Tuning a minibinder against a VRR-NUC domain protein

The target is a VRR-NUC domain-containing protein from Oceanospirillales, possibly a single domain of it: MRDREGSEQAAFFNWLRVRHPAVFDMAYHVPNGGSRKGGQKEGARLKAQGVKAGVPDICIAIPRGGYFGLYIEFKATPPHNAVVSVTQKAWLEKLASQGYKSVLCKGFDALKAEVEAYLSLPVTRALRE

The starting design is an 88-residue minibinder: MAEINISPEQYEAIVRLHLAILRQALAFFVAGDEPYTAFESTANAMIGQLRLLGFPEEYIERLEAIRREGRRAERRARRRARRSGRSR

Backbone model:
């Protein structure tokens, strides 16, 4: 069983560290249990216990374009199964309703392009009285 | 330039969402499902982000408390590994 999604995420963070080091300091992989070594059996156990966050995998914690930050649900490069769960869709919508840009990206190239487009947006400023 | 206002309701809603994410990250570390560095990176970036957006300190402190709990849990895990290392 291959962890293609994890490999592509690692490549993304390495690219970000080299190309955009200041952004890398404000970027993170959101823990979701995907790094566990238990594989399918451990995933089934957590699911049976009702643990299913659905939180997007990646956050760029930099405010741009009027957004507070960017959350990304990442799926491995097609043609791999790119199923988005009900809870994942709900999290993307919830974050969007609270002022984040929240998107689905399939594959490293899409992820890189989305991040570059986001970083090209103007800085978000909070108004003060 | 993109200018925004953040209402008291938004401060609370955003903090509650991020508290939920951070508590889950801590639970994954404690369960051995994710490394401490994943929890630490998440906590640091969240706190930095909310400070950048000018969140009042009382909201930041709620996340800081979870970060401190994670540091304590990591120290406990390190002490236990040093003693035995093998199943008990």
């Amino acid at each position: 069983m291959r962890d293609r999604e994890g490999s592509e995420q690692a490549a993304f963070f390495n690219w970000l560290r080299v190309r955009h080091p200041a952004v890398f300091d404000m970027a993170y992989h959101v823990p979701n249990g995907g790094s566990r070594k238990g594989g399918q059996k451990e995933g089934a156990r957590l699911k049976a216990q009702g643990v299913k966050a659905g939180v997007p995998d990646i956050c760029i914690a930099i405010p741009r374009g009027g957004y507070f930050g960017l959350y990304i649900e990442f799926k491995a490069t097609p043609p791999h199964n790119a199923v988005v769960s009900v809870t994942q869709k709900a999290w993307l919508e919830k974050l969007a309703s609270q002022g984040y840009k929240s998107v689905l990206c399939k594959g490293f190239d899409a992820l890189k392009a989305e991040v570059e487009a986001y970083l090209s947006l103007p800085v978000t400023r909070a108004l003060r009285e | 330039m993109a200018e925004i206002n953040i209402s008291p309701e938004q401060y609370e809603a955003i903090v509650r969402l991020h508290l939920a994410i951070l508590r889950q990250a801590l639970a994954f570390f404690v369960a051995g499902d994710e490394p401490y560095t994943a929890f630490e990176s998440t906590a640091n970036a969240m706190i930095g982000q909310l400070r950048l957006l000018g969140f009042p300190e009382e909201y930041i402190e709620r996340l800081e408390a979870i970060r401190r709990e994670g540091r304590r849990a990591e120290r406990r895990a390190r002490r236990r590994a040093r003693r035995s290392g093998r199943s008990r």

The binder's short opening strand pairs with the target backbone from Val123 to Leu127, beside the target's Phe68. Two binder helices cover the rest of the site. The first reaches across target Trp91, Tyr71 and Pro31 toward Leu46, and the second lies over target Tyr28, Ala61 and Pro63. All structures and binding effects here come from computation, not measurement.

1. Q: How is E34L+T42V+Q49F expected to bind relative to the starting design, our first running best?

A: Likely far more weakly. Originally, binder Glu34 hydrogen-bonds to the target's Gly33 backbone, Thr42 rests on target Tyr28 and Pro31, and Gln49 hydrogen-bonds to target Tyr100 and the Phe68 backbone. Hydrophobic replacements cannot make those bonds, which may explain the drop. However, the model cannot place this binder reliably, so its new contacts are unknown. The starting design stays.

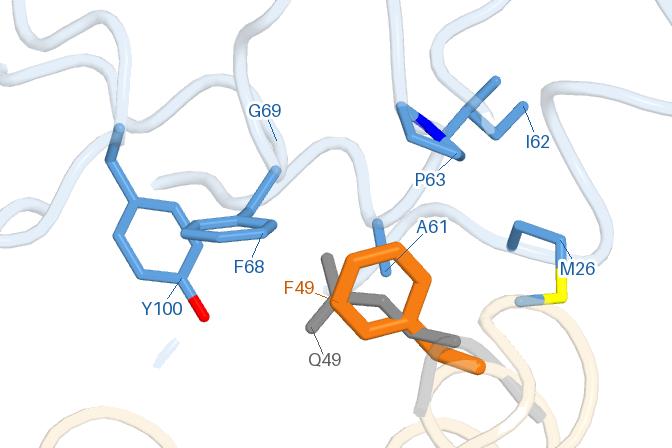
Q49F near target Ala61, Phe68 and Tyr100, with the old side chain gray, the new one orange and target residues blue. Dashes in these pictures mark polar contacts in a single prediction; a bond that most other predictions lack is treated as absent in the text.

2. Q: Which binds more strongly, A2S or the running best?

A: Neither; the predictions look equivalent. In the binder's strand, serine touches target Gly65 and pairs with Val123 and Arg125 just as alanine does, presumably because the pairing uses backbone atoms. A salt bridge appears between binder Asp33 and target Arg45 without evident benefit, and alanine stays.

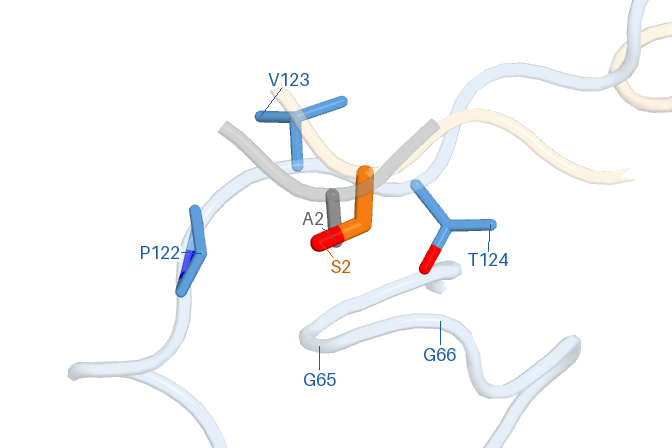
A2S beside target Gly65, Pro122 and Val123.

3. Q: How would you characterise the binding outcome of S41R?

A: Greatly improved predicted binding. Ser41, on the binder's second helix, only grazes target Tyr28. Arginine lies against target Phe24 and Tyr28 and hydrogen-bonds to the backbone of Phe24 and Ala27. Its length probably lets it cover aromatic surface while reaching carbonyls that serine cannot. S41R is carried forward.

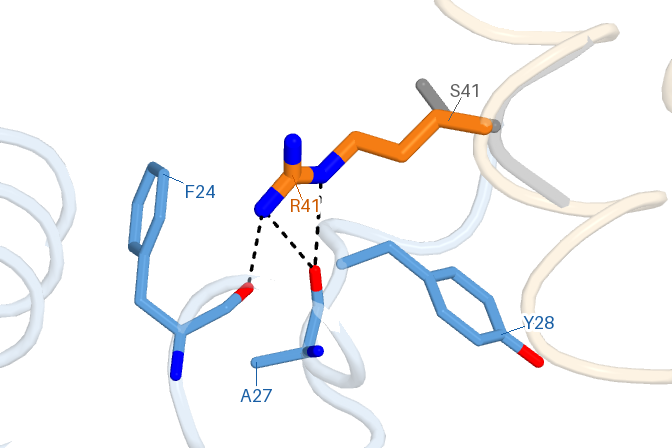
S41R with target Phe24, Ala27 and Tyr28.

4. Q: In which direction does Q10T shift affinity?

A: Downward; predicted affinity drops. Gln10, on the binder's first helix, has no lasting target contact here, whereas threonine touches target Phe68. Other contacts also appear, so the interface does not explain the loss. One possibility is that threonine, branched close to the backbone, suits a helix less well. Glutamine stays.

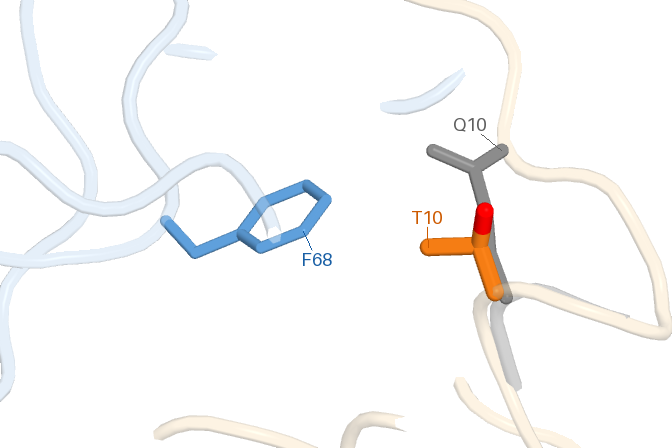
Q10T next to target Phe68.

5. Q: What is the expected outcome of I6L relative to the running best?

A: Binding is likely much impaired. Either side chain in this binder loop touches target Phe68 and Ala126. Farther away, contacts rearrange: among other changes, binder His18 and Gln49 lose their hydrogen bonds to target Tyr71 and Tyr100, respectively. Leucine's different branching may alter how the whole binder sits. Isoleucine is retained.

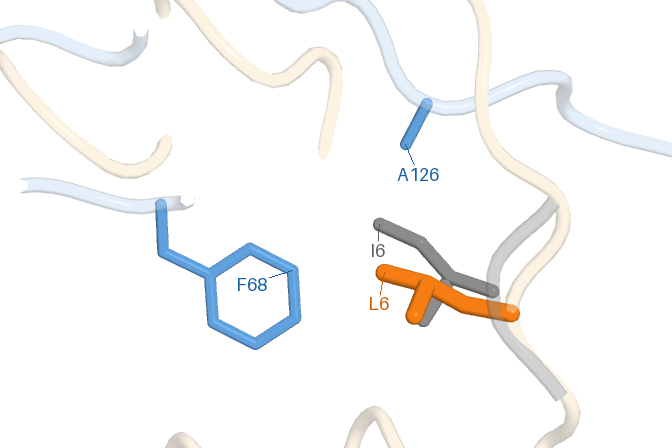
I6L with target Phe68 and Ala126.

6. Q: How does I4Q+F28R+R41A rank against the running best?

A: The running best is predicted to bind far more strongly. Binder Ile4 nestles among target Gly66, Phe68, Thr124 and Ala126, while glutamine loses that fit and its backbone pairing. Arg28 hydrogen-bonds to the target's Asn32 backbone but gives up phenylalanine's contacts with Pro31, Leu46 and Val51. Ala41 loses arginine's hold on the target. Any of these could contribute, and none is kept.

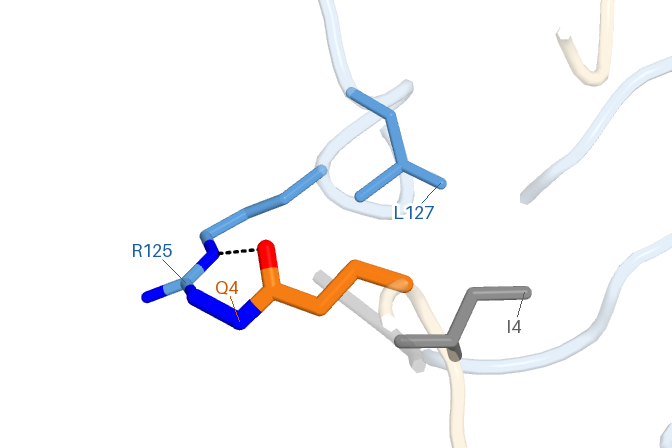
I4Q near target Arg125 and Leu127, with the old binder laid onto the new pose.

7. Q: What does A38Q do to binding?

A: It improves predicted binding. Ala38, on the binder's second helix, hardly reaches target Pro31. Glutamine extends to target His29, resting against it and hydrogen-bonding to its backbone. That added polar contact plausibly drives the gain, although the first helix also shifts its contacts, with binder Ile21 trading target Trp91 for Val30 and Tyr71. A38Q joins the running best.

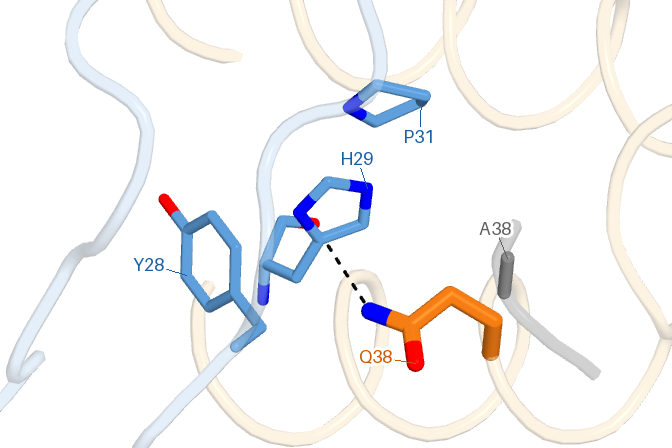
A38Q alongside target Tyr28, His29 and Pro31.

8. Q: Which way does A2I+Y11R+F28M move affinity?

A: Upward; computed affinity rises. Binder Ile2 preserves the strand pairing and adds contacts with target Gly66 and Pro122. Arg11 just brushes target Ala126, where tyrosine has no stable contact. Met28 keeps phenylalanine's contact with target Pro31 but loses Asn32 and Lys47. Extra packing along the strand is a plausible explanation, but the effects cannot be separated. All three replacements go forward.

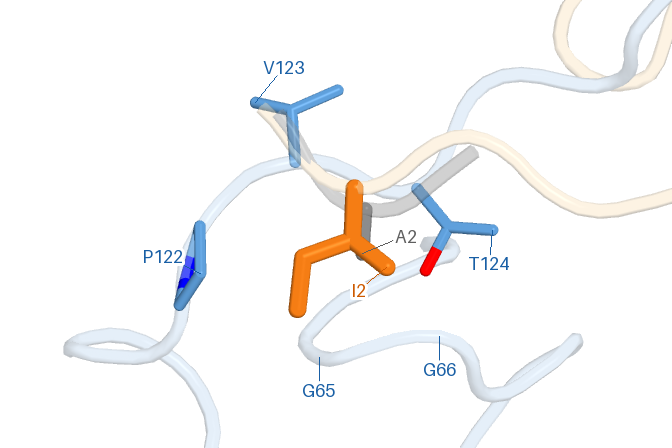
A2I beside target Gly65, Gly66 and Pro122.

9. Q: How should L17A+M28R+Q38A fare relative to the running best?

A: Binding is expected to be much weaker. Alanine at binder position 17 abandons target Tyr71 and Trp91, and alanine at 38 loses the hydrogen bond to target His29. Arg28 still touches target Pro31, as methionine does. Stripping contacts from both helices probably hurts, though the new charge may contribute too. The running best stands.

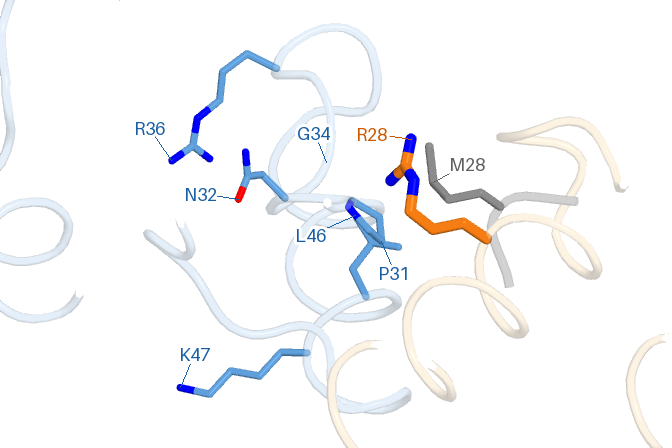
M28R among target Pro31, Asn32, Arg36 and Lys47.

10. Q: Which is the stronger binder, I21L or the running best?

A: They look equivalent in the model. Leucine on the binder's first helix keeps the contact with target Val30 and exchanges Tyr71 for Pro31. This hydrophobic patch seems to accept either shape, unlike the surface around binder position 6. Ile21 stays.

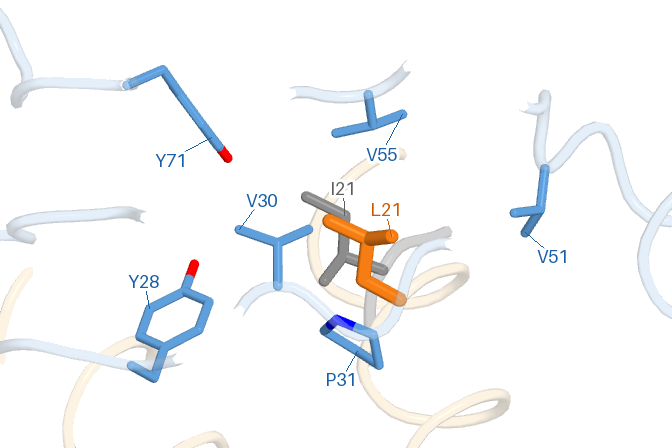
I21L with target Val30, Pro31 and Tyr71.

11. Q: What is the binding outcome of Q24R?

A: Essentially unchanged predicted binding. Binder Gln24 touches target Pro31 and Val51. Arginine keeps both, adds target Asn32 and Leu46, and hydrogen-bonds to the Val51 backbone. The cost of immobilising a long, well-hydrated side chain may cancel those additions. The replacement is not adopted.

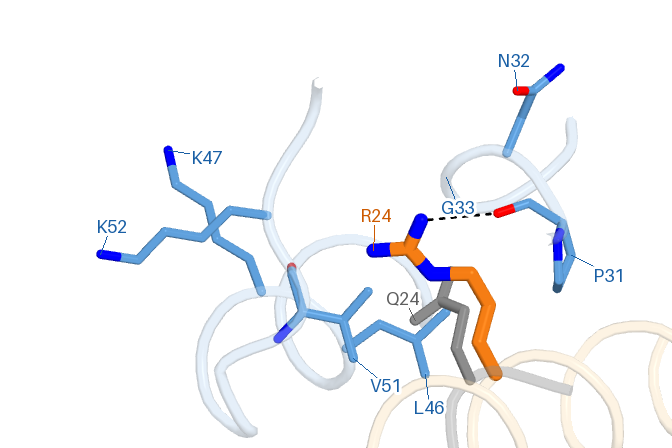
Q24R among target Pro31, Asn32, Leu46 and Val51.

12. Q: Where does V30W take affinity?

A: In neither direction; modelled affinity is about the same. Valine and tryptophan at this spot on the binder's first helix both lean on target Leu46. The large ring finds no further partner, which may be why its bulk brings no benefit. The binder keeps valine.

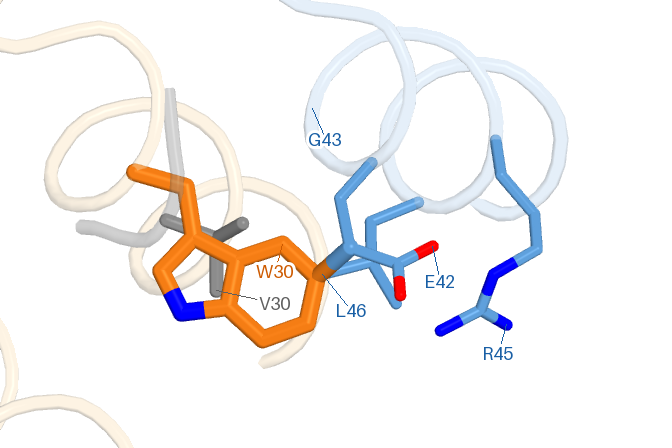
V30W near target Glu42, Arg45 and Leu46.

13. Q: What should we expect of I4R+I14Y+M28R against the running best?

A: A large loss of predicted binding. Binder Arg4 keeps the strand pairing and target Phe68, but swaps isoleucine's packing against Gly66 and Thr124 for a hydrogen bond to the Gly66 backbone. Tyr14 retains target Phe68 and adds Tyr100, and Arg28 remains on target Pro31. Contacts with target His29 also thin out. Placing charges on largely nonpolar surfaces may be costly, but no single replacement can be blamed. All are discarded.

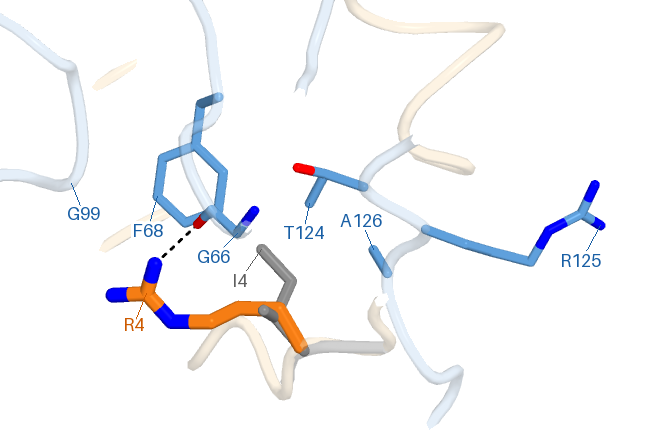
I4R with target Gly66, Phe68 and Thr124.

14. Q: Does A27R or the running best bind more strongly?

A: Neither has a predicted edge. Ala27, on the binder's first helix, sits against target Leu46, while arginine only skims it. That small contact apparently matters little, and alanine stays.

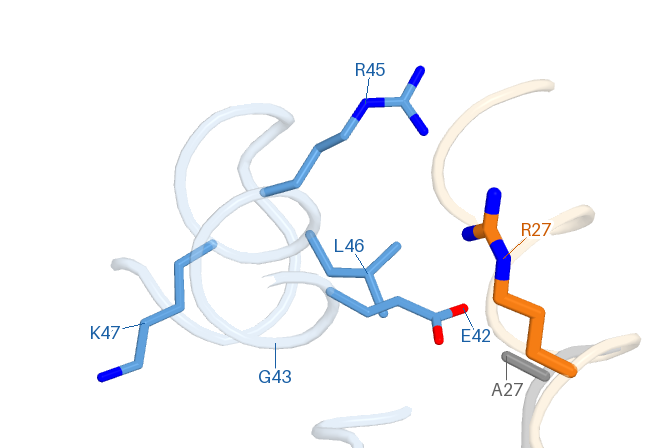
A27R near target Glu42, Leu46 and Lys47.

15. Q: How would you describe binding after I6R?

A: Severely impaired, according to the prediction. Binder Ile6 touches both target Phe68 and Ala126, whereas arginine keeps only Phe68. Together with the leucine result, this suggests a niche that needs isoleucine's particular shape, with hydrophobicity alone being insufficient. Ile6 remains.

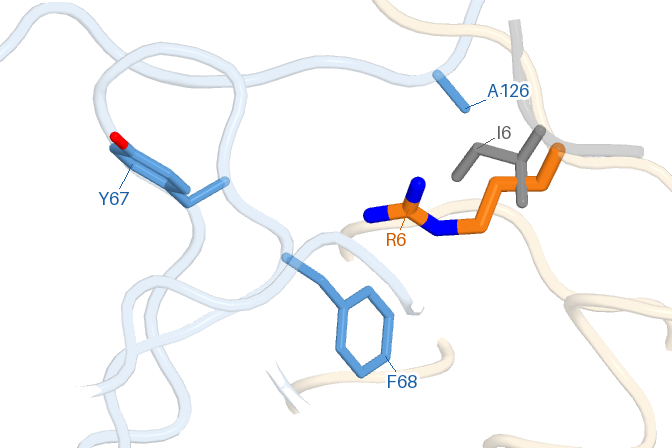
I6R beside target Tyr67, Phe68 and Ala126.

16. Q: In which direction does I2S+A25R+M28F shift affinity?

A: Neither; computed affinity holds roughly steady. Binder Ser2 keeps the backbone pairing but loses target Gly66 and Pro122. Arg25 hydrogen-bonds to target His29, where alanine merely grazes Pro31, yet binder Glu34 and Gln38 lose contacts with that same histidine. Phe28 keeps target Pro31 and adds Gly34. Gains and losses may offset each other, and the running best is unchanged.

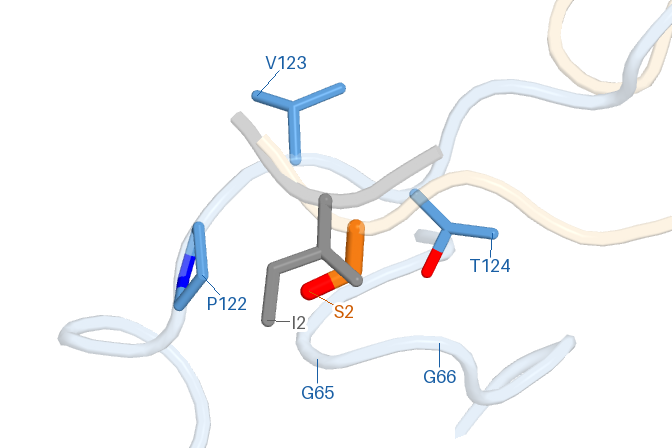
I2S with target Gly65, Gly66 and Pro122.

17. Q: How is N5F+I6R+Q24L expected to compare with the running best?

A: Binding is likely far weaker. Binder position 5 stays at the fringe of the interface, and Leu24 adds target Leu46 to glutamine's contacts with Pro31 and Val51. Arg6 loses its hold on both target Phe68 and Ala126. Since I6R alone causes a large predicted loss, it could account for this one. None of the three is kept.

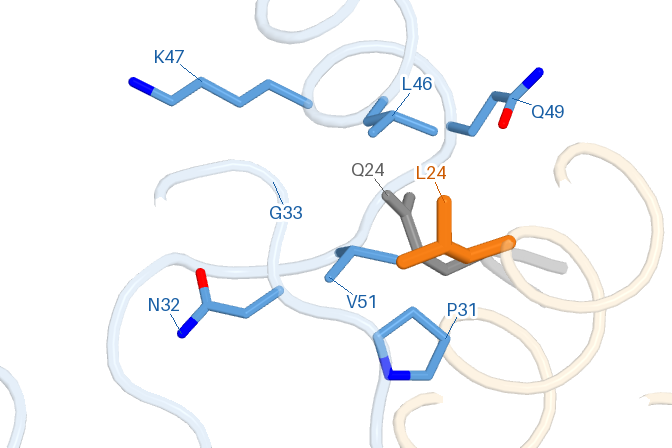
Q24L among target Pro31, Leu46 and Val51.

The overall best is design 8, which carries A2I+Y11R+F28M+A38Q+S41R. It is predicted to bind far better than the starting design, and its interface is modelled with confidence.

Its sequence is: MIEINISPEQREAIVRLHLAILRQALAMFVAGDEPYTQFERTANAMIGQLRLLGFPEEYIERLEAIRREGRRAERRARRRARRSGRSR

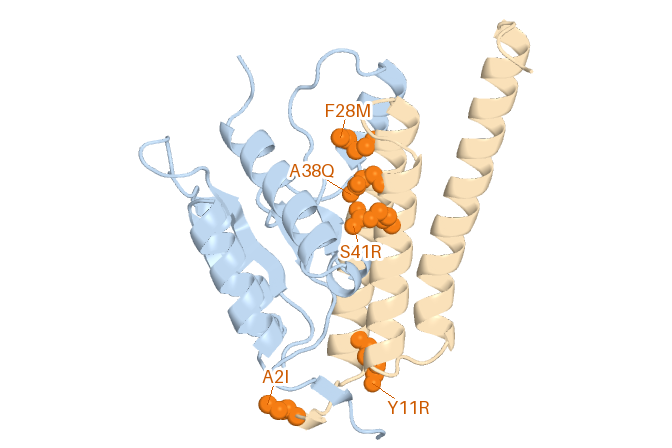
The final complex, with the target pale blue, the binder pale orange and side chains that differ from the start as orange spheres.

So what does this target want from a binder? The predictions favor a strand paired with target Val123, Arg125 and Leu127, backed by hydrophobic side chains around target Phe68. Isoleucine at binder position 6 is the clearest preference there. Ile4 also looks valuable, although it changes only alongside other residues. Position 2 is more permissive, with isoleucine offering extra packing.

On the binder's second helix, the predictions favor long polar side chains that reach hydrogen-bond partners: arginine at 41 for the backbone of target Phe24 and Ala27, and glutamine at 38 for target His29. Each helps as a single replacement. On the first helix, Leu17 covers target Tyr71 and Trp91, though its contribution is not isolated, and position 21 accepts isoleucine or leucine.

The changes to avoid in the binder are leucine or arginine at 6 and threonine at 10. Combined replacements also argue, less directly, against polar residues at 4, arginine at 28, and making 34, 42 and 49 hydrophobic together. Larger side chains at 24, 27 and 30, near target Leu46, bring no predicted gain on their own, so added bulk or an added contact does not by itself make a better design.